Mutational analysis of an antibody Fv designed against ThiS

The target was the sulfur carrier protein ThiS: MSIQANSTQATSTQTGSTQIRLNGDPHTLTAGHTVADLVEQLGLSGRRIAVEINEEIVPRSQHADTRLVDGDHVEVVHAIGGG

The starting Fv, numbered sequentially along each chain, was: VH: QVQLQQSGAELVKPGASVKLSCTPSGFSILGADIQWVKQRPEQGLEWIGRINPSKGIIKYDPKFQGKATITADTSSNTAYLQLSSLTSEDTAVYYCASGERVHARNRAMRYWGQGTTVTVSS VL: DIEMTQSPSSLGVSVGEKVTMSCKSSQNLLLSDININYLAWYQQKPGQSPKLLIYWASFRDSGVPDRFTGTGSGTDFTLTISSVKAEDLAVYYCQQYLTTPFTFGAGTKLELK

Modelled complex:
Amino acid sequence: MSIQANSTQATSTQTGSTQIRLNGDPHTLTAGHTVADLVEQLGLSGRRIAVEINEEIVPRSQHADTRLVDGDHVEVVHAIGGG
Amino acid sequence: QVQLQQSGAELVKPGASVKLSCTPSGFSILGADIQWVKQRPEQGLEWIGRINPSKGIIKYDPKFQGKATITADTSSNTAYLQLSSLTSEDTAVYYCASGERVHARNRAMRYWGQGTTVTVSS
Amino acid sequence: DIEMTQSPSSLGVSVGEKVTMSCKSSQNLLLSDININYLAWYQQKPGQSPKLLIYWASFRDSGVPDRFTGTGSGTDFTLTISSVKAEDLAVYYCQQYLTTPFTFGAGTKLELK
């Protein structure tokens, strides 16, 4: 039932979408979505990942409080094994 | 072979501006960050800022806001550092440096230019 | 801004001795999300550009001799040279690169007696 709430989510009178670059590719999100929402949408919750927005690291503790805005350059990468 | 070739030494007067260049060989600036570092003998290394030319994102140490302007020209594969309103405090060696971008975790400066000496003399 | 404090400011040593030097950050450099410390060590020999020795606190860059070892995590880091050679005369800088502005310590100068 993940789709049932998409049109009734807290969508404002705006378009209801946010346009970002995710790992270099165009990506569309619901307006007001946070980094935590993006990570969930990608199926990466609980995974060891690093997130950068506009070349700054956003630690996991900040994911829920960091909103994505139009034009953000977002990089989501997985941890690789240590050397 | 990876190298960062920097422009030659500058002798300039107080109040003038200077524009220093940094041209990588062996890689494109679109694939990396270019960072700038100042070194005066007494103060060691000071980070000025960085540019990601592919995204057009530039970061500065607030201390250099208004003093330094970092740009890049992707067609010539060259990054620039402009220093304005020069004073004796700007006399230093200026390095450009770069790491390759591999995941969001390794921005250590692996490649360094030879440095450009700027001397501000009255 | 994250302040980086290095100690001692200088060391005098003989060839063959073990050397340790300290770097402390005012904030935690461990990104626990991926378990990486954003701390680098650089060597700068007289008249030369800095050279990367250690990244991620403990990983030697390519071509760096194994006598150089980085250890530590979080806010406390150490660079160790297990048996100093004459060619190791240099200033050693630590740097955090977790968040901008990236910042260097003031350096530890290694001098031969």
């Amino acid at each position: 039932m993940s789709i049932q709430a998409n049109s009734t989510q807290a969508t404002s009178t705006q378009t209801g979408s946010t346009q970002i670059r995710l790992n270099g590719d165009p990506h569309t999100l619901t307006a007001g979505h946070t980094v935590a929402d993006l990570v969930e949408q990608l199926g990466l919750s609980g995974r060891r990942i690093a997130v950068e927005i506009n070349e700054e690291i956003v630690p996991r503790s900040q994911h829920a409080d960091t909103r994505l805005v139009d034009g953000d350059h977002v990089e989501v990468v997985h941890a690789i094994g240590g050397g | 072979q990876v190298q960062l070739q920097q422009s030659g030494a500058e002798l300039v007067k107080p109040g003038a501006s200077v524009k220093l260049s940094c041209t990588p060989s062996g890689f494109s600036i679109l694939g990396a960050d270019i960072q700038w570092v100042k070194q005066r003998p007494e103060q060691g290394l000071e980070w000025i800022g960085r540019i990601n030319p592919s995204k057009g994102i530039i970061k500065y140490d607030p201390k250099f806001q208004g003093k330094a302007t970092i740009t890049a020209d992707t067609s010539s594969n060259t990054a620039y550092l402009q220093l304005s309103s020069l004073t004796s405090e700007d006399t230093a060696v200026y390095y450009c440096a770069s790491g390759e971008r591999v995941h969001a975790r390794n921005r250590a400066m692996r490649y360094w230019g030879q440095g450009t000496t700027v001397t501000v003399s009255s | 801004d994250i302040e980086m404090t290095q100690s001692p400011s200088s060391l005098g040593v003989s060839v063959g001795e073990k050397v340790t030097m300290s770097c402390k950050s005012s904030q935690n450099l461990l990104l626990s999300d991926i378990n990486i410390n954003y701390l680098a060590w650089y060597q700068q020999k007289p008249g030369q550009s800095p050279k990367l020795l250690i990244y991620w606190a403990s990983f030697r860059d390519s071509g760096v001799p194994d006598r150089f070892t980085g250890t530590g995590s979080g806010t406390d880091f150490t660079l160790t040279i297990s048996s100093v050679k004459a060619e190791d005369l240099a200033v050693y800088y630590c740097q955090q690169y977790l968040t901008t502005p990236f910042t260097f310590g003031a350096g530890t100068k290694l001098e031969l007696k």

All structures and effects on binding described here were computed, and none was measured experimentally.

(1) The first mutant carried light-chain D33Y in CDR-L1, where the aspartate lay against target R60 and hydrogen-bonded to its backbone. The mutation was predicted to weaken binding greatly relative to the starting design. The mutant could not be placed reliably on the target, so any explanation was tentative, but a small acidic residue may have suited the positively charged R60 better than a bulky ring.

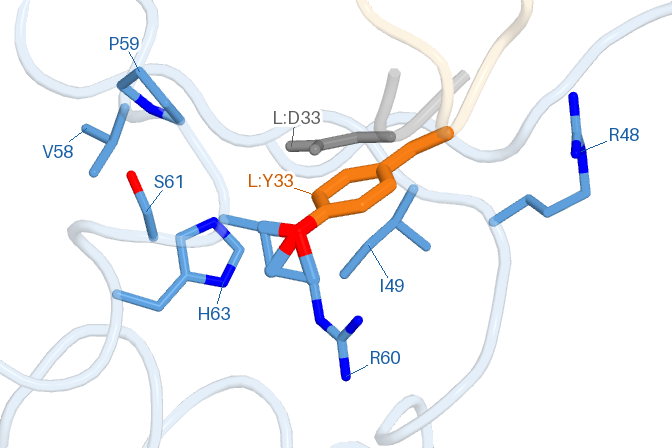
Light-chain D33Y near target P59, R60 and S61, with the old side chain in gray, the new one in orange and target residues in blue. In every panel, a dashed line is a polar contact in that particular model; the discussion ignores those that don't recur across predictions.

(2) Heavy-chain I57T, at a CDR-H2 residue touching target N54, E55 and H73, was paired with light-chain D33N, beside target R60. This mutant was expected to bind far less tightly than the starting design. Its binding geometry was uncertain. Threonine offered less nonpolar surface, while asparagine kept the shape of aspartate without its charge, and either loss could have been responsible.

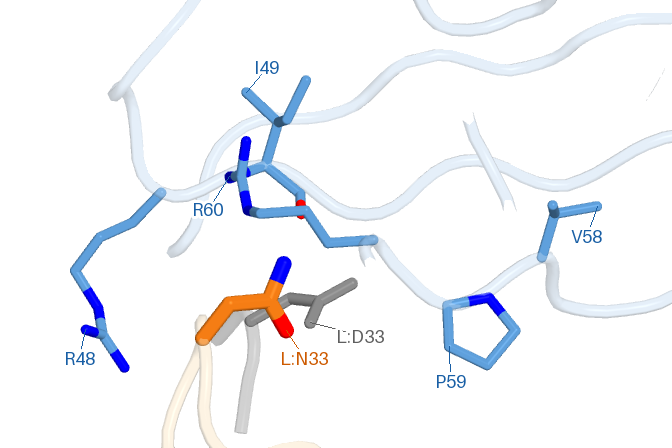
Light-chain D33N near target R48, P59 and R60, with the mutant superimposed on the earlier design's pose.

(3) Heavy-chain R107S replaced a CDR-H3 arginine that formed a salt bridge with target E52 and a hydrogen bond to the E55 backbone. It came with light-chain T99I, at a CDR-L3 residue that grazed target E56. After these mutations, the binder showed a large loss in predicted affinity. No dependable complex emerged. Serine was probably too short to replace the arginine's contacts, although its effect was not isolated.

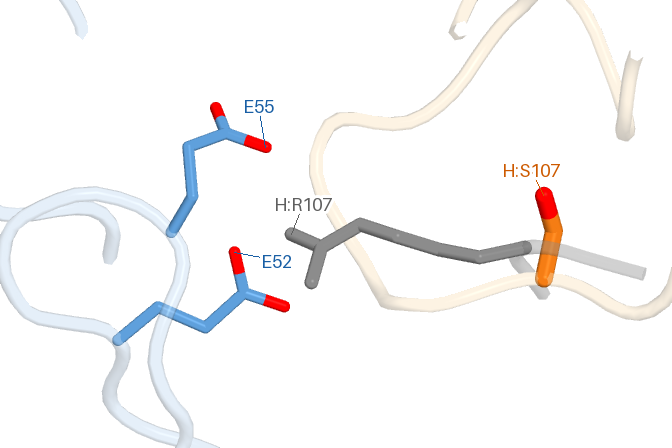
Heavy-chain R107S beside target E52 and E55.

(4) Heavy-chain R50I altered a CDR-H2 arginine that held target E55 through a salt bridge and a hydrogen bond to its backbone. The mutation weakened computed binding. Isoleucine made no lasting target contact, and heavy-chain R107 also lost its bond to the E55 backbone. A new contact between light-chain W56 and target I80 apparently could not repay the loss of these polar interactions.

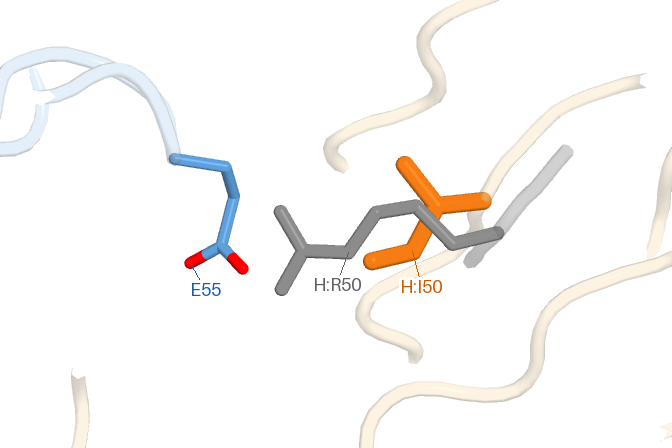
Heavy-chain R50I beside target E55.

(5) Light-chain D33I put a branched hydrocarbon in place of the aspartate contacting target R60. The mutant was predicted to bind far less tightly than the starting design, which remained the best design so far. Its contacts could not be assigned with confidence. Since isoleucine and tyrosine were each costly alone, the loss of aspartate seemed a likelier cause than aromatic bulk.

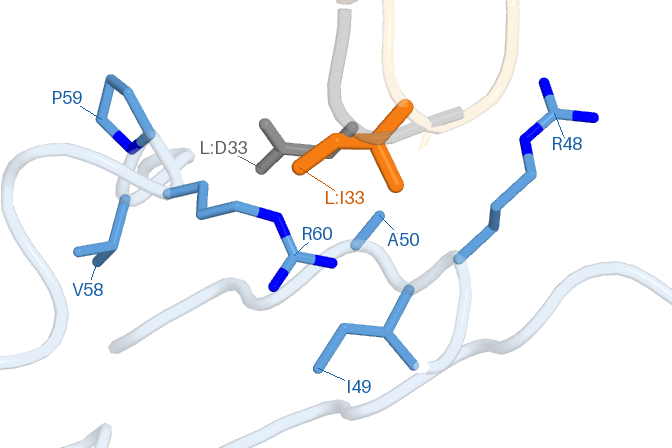
Light-chain D33I near target I49, P59 and R60.

(6) Heavy-chain K55Y/R107Y replaced two basic residues. K55, in CDR-H2, had formed salt bridges with target E55 and E75 and touched H73, while R107 had engaged target E52 and the E55 backbone. Predicted affinity stayed about level with the best design so far, and the pair was not kept. Heavy-chain Y55 rested on target H73 and hydrogen-bonded to E75, whereas heavy-chain Y107 only brushed target E52 and E55. New packing of heavy-chain R50 on target E55, and of heavy-chain R105 on target I57, may have helped offset the missing salt bridges.

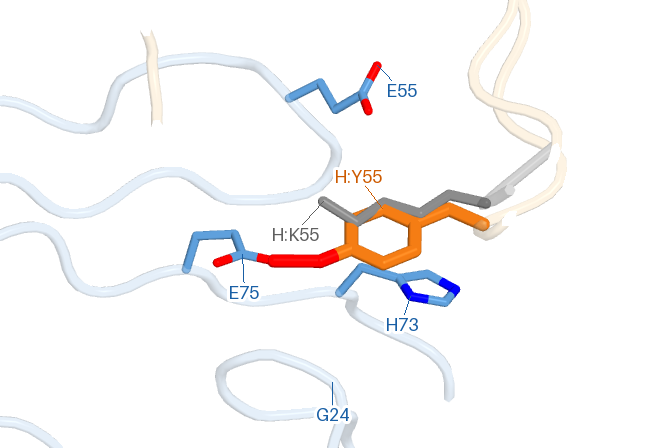
Heavy-chain K55Y near target E55, H73 and E75.

(7) Light-chain D33P/F59I/T100L changed all three light-chain CDRs. D33 had contacted target R60, F59 had lain against target G82 and G83, and T100 had hydrogen-bonded to target E56. Together the mutations were predicted to weaken binding. Without a trustworthy pose the cause remained open, although proline and leucine both removed side chains capable of hydrogen bonding.

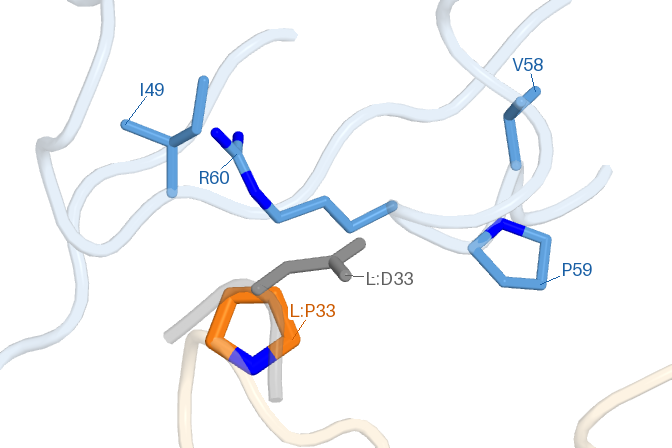
Light-chain D33P near target V58, P59 and R60.

(8) Heavy-chain H103N/A104P altered neighbours in CDR-H3, where H103 lightly touched target V77 and A104 sat against target E52. The mutant was expected to bind more tightly than the best design so far, and both mutations were carried forward. Heavy-chain N103 made no persistent contact, P104 only skimmed target E52, E75 and V77, and heavy-chain R107 lost its bond to the target E55 backbone. The contacts therefore did not explain the gain. Proline may have stiffened the loop in a favorable shape, but neither mutation was tested alone.

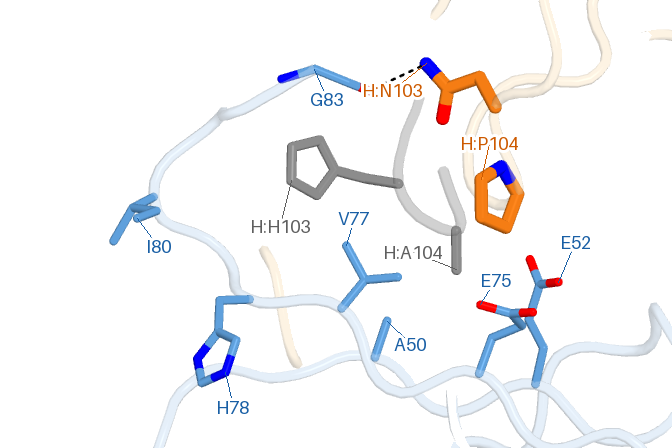
Heavy-chain H103N/A104P near target E52, E75 and V77.

(9) Heavy-chain K55N removed the lysine that paired with target E55 and E75 and touched H73, while light-chain D33F removed the aspartate at target R60. The binder showed a large drop in computed affinity relative to mutant 8. No convincing bound arrangement was found. Each mutation took a charge away from an oppositely charged part of the target, so both may have contributed.

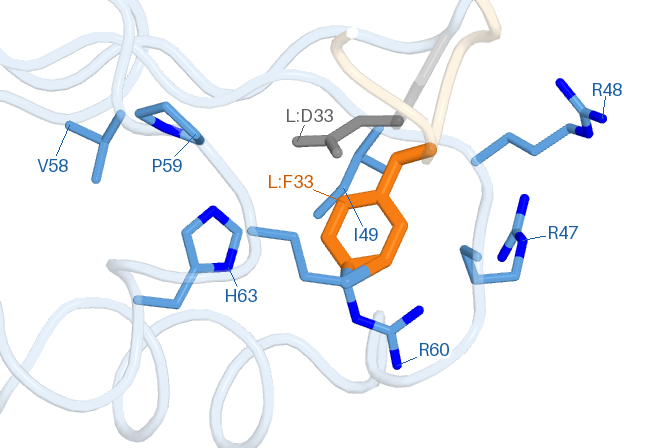
Light-chain D33F near target R48, P59 and R60.

(10) Heavy-chain I57V and light-chain I34V each shortened an isoleucine by one carbon. The former had touched target N54, E55 and H73, and the latter, in CDR-L1, target I49, A50 and A79. The pair weakened modelled binding. Heavy-chain V57 no longer reached target H73, while light-chain V34 kept the same partners. The longer side chain probably fitted more snugly at one or both sites.

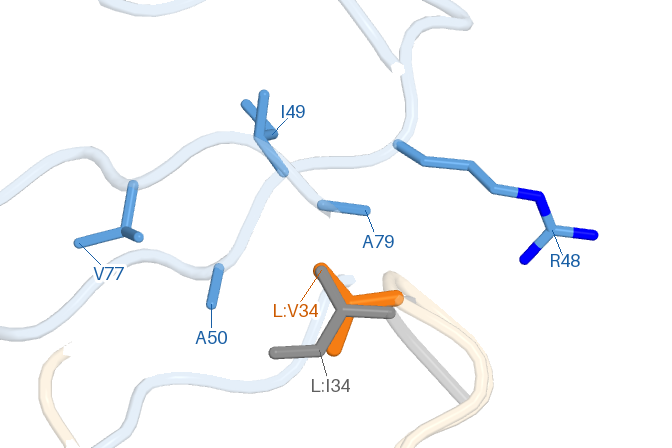
Light-chain I34V near target I49, A50 and A79.

(11) Heavy-chain R105I replaced a CDR-H3 arginine that leaned on target V77. The mutant was predicted to bind more tightly than mutant 8 and became the best design so far. Isoleucine kept the V77 contact. Elsewhere, light-chain D33 gained contact with target P59, and light-chain T99 lost a hydrogen bond to target E56. The arginine had formed no salt bridge with the target, so a compact hydrophobic residue plausibly covered this strand valine without the cost of partly burying a flexible, charged side chain.

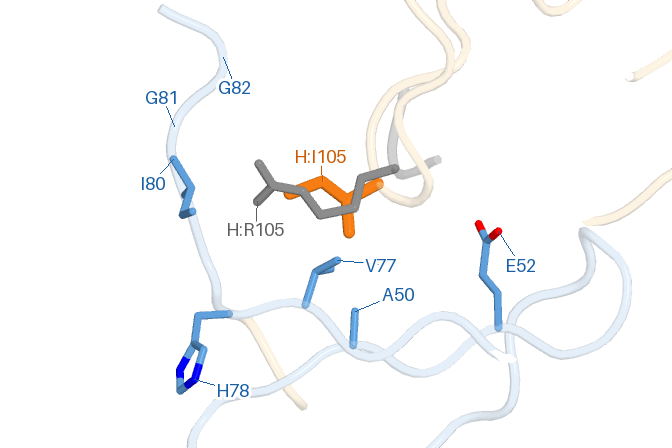
Heavy-chain R105I near target A50, E52 and V77.

(12) Light-chain T100V exchanged a hydroxyl for a methyl group on the CDR-L3 threonine that touched and hydrogen-bonded to target E56. Computed affinity was roughly equal to that of the best design so far, and threonine was retained. Valine had no stable contact with the target, which suggested that the bond to this loop glutamate was worth little, perhaps because water could replace it.

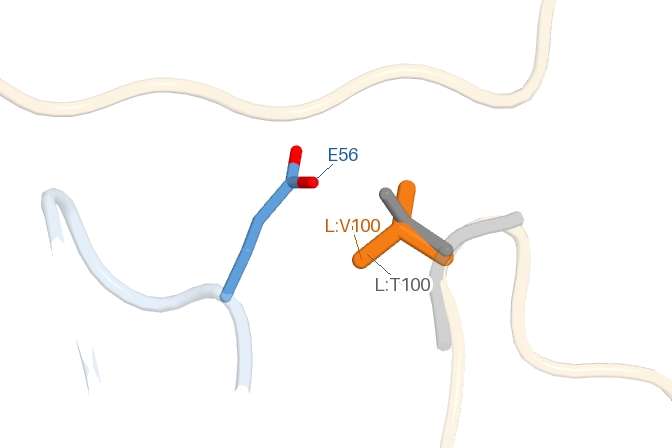
Light-chain T100V beside target E56.

(13) Heavy-chain R107Y was combined with light-chain Y38F/T99Q. The arginine now formed salt bridges with target E52 and E55, the CDR-L1 tyrosine lay on target I57, and the threonine grazed target E56. The combination strengthened predicted binding, and all three mutations were carried forward. Heavy-chain Y107 packed against both target E52 and E55 and hydrogen-bonded to E52, while the light-chain replacements kept their predecessors' contacts. Backbone hydrogen bonds appeared between heavy-chain I105 and target E52 and between heavy-chain K55 and target H73, although that lysine lost its salt bridge to E55. A closer fit around E52 may have outweighed the lost charge pairs, but no single mutation could be credited.

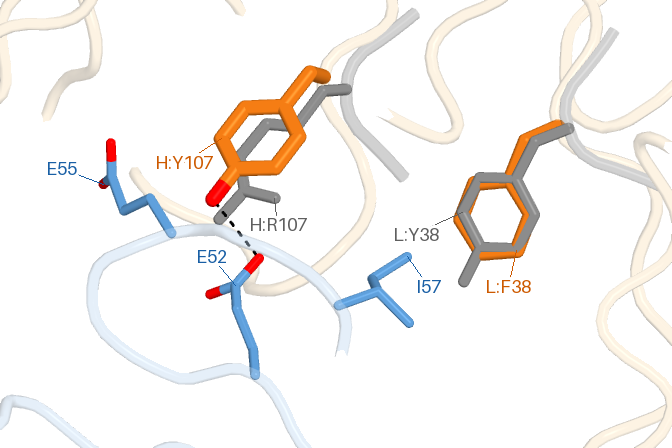
Heavy-chain R107Y and light-chain Y38F near target E52, E55 and I57.

(14) Heavy-chain N52D, at a CDR-H2 asparagine hydrogen-bonded to target E55, accompanied light-chain D33Y/L98F. The light-chain aspartate had contacted target R60, and the CDR-L3 leucine had just reached target I57. The mutant was expected to bind less tightly than mutant 13. Light-chain Y33 spread over target G46, R47, R48 and R60, hydrogen-bonding to R60 and the G46 backbone, and light-chain F98 covered target I57 and P59. However, heavy-chain D52 placed a negative charge beside target E55, whose backbone lost its bond to heavy-chain R50. This repulsion, the loss of light-chain D33, or both probably outweighed the added packing.

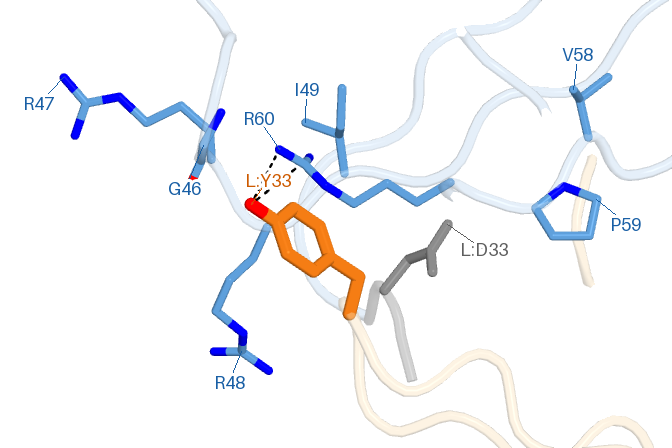
Light-chain D33Y near target G46, R47, R48 and R60.

(15) Heavy-chain P104Y replaced the CDR-H3 proline, which by then rested against target E75 and V77. The binder showed a loss in predicted affinity relative to the best design so far. Tyrosine contacted target I80 instead, and the hydrogen bonds from heavy-chain Y107 to target E52 and from heavy-chain K55 to target H73 disappeared, although the lysine regained its salt bridge to target E55. The larger residue likely disturbed a loop shape that proline had supported.

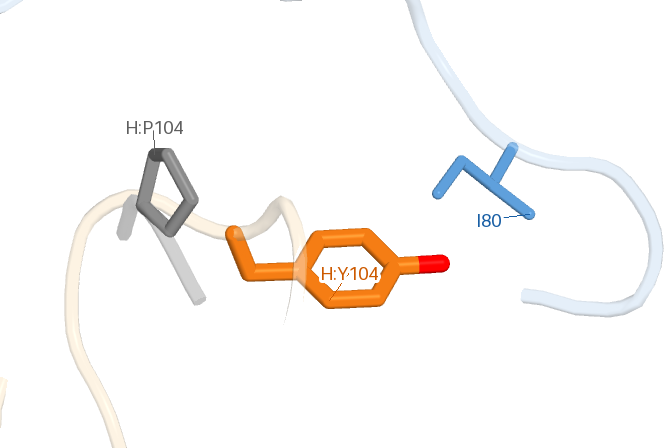
Heavy-chain P104Y near target I80, with the earlier binder superimposed on the new pose.

The best design overall was mutant 13, which carried heavy-chain H103N/A104P/R105I/R107Y and light-chain Y38F/T99Q. Its interface was modelled with confidence, and it was predicted to bind far better than the starting design.

Its sequence was: VH: QVQLQQSGAELVKPGASVKLSCTPSGFSILGADIQWVKQRPEQGLEWIGRINPSKGIIKYDPKFQGKATITADTSSNTAYLQLSSLTSEDTAVYYCASGERVNPINYAMRYWGQGTTVTVSS VL: DIEMTQSPSSLGVSVGEKVTMSCKSSQNLLLSDININFLAWYQQKPGQSPKLLIYWASFRDSGVPDRFTGTGSGTDFTLTISSVKAEDLAVYYCQQYLQTPFTFGAGTKLELK

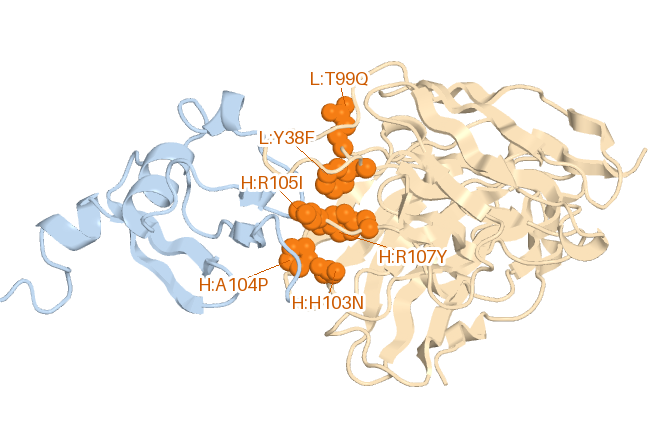
The whole final complex, with ThiS in pale blue, the binder in pale orange and side chains that differ from the start as orange spheres.

Overall, the predictions favored basic and hydrogen-bonding side chains around target E55 and E75, supplied by heavy-chain R50, N52 and K55. Against the strand residues E52, E75 and V77 of the target, they favored packing from CDR-H3: proline at heavy-chain 104, isoleucine at 105 and, at least alongside light-chain Y38F/T99Q, a hydrogen-bonding tyrosine at heavy-chain 107. They also favored aspartate at light-chain 33 beside target R60, since every mutant that replaced it fared worse, whereas the hydroxyl of light-chain T100 appeared dispensable. The predictions argued against making heavy-chain R50 hydrophobic, placing a bulky ring at heavy-chain 104, shortening heavy-chain I57 and light-chain I34 together and, less certainly, adding negative charge near target E55.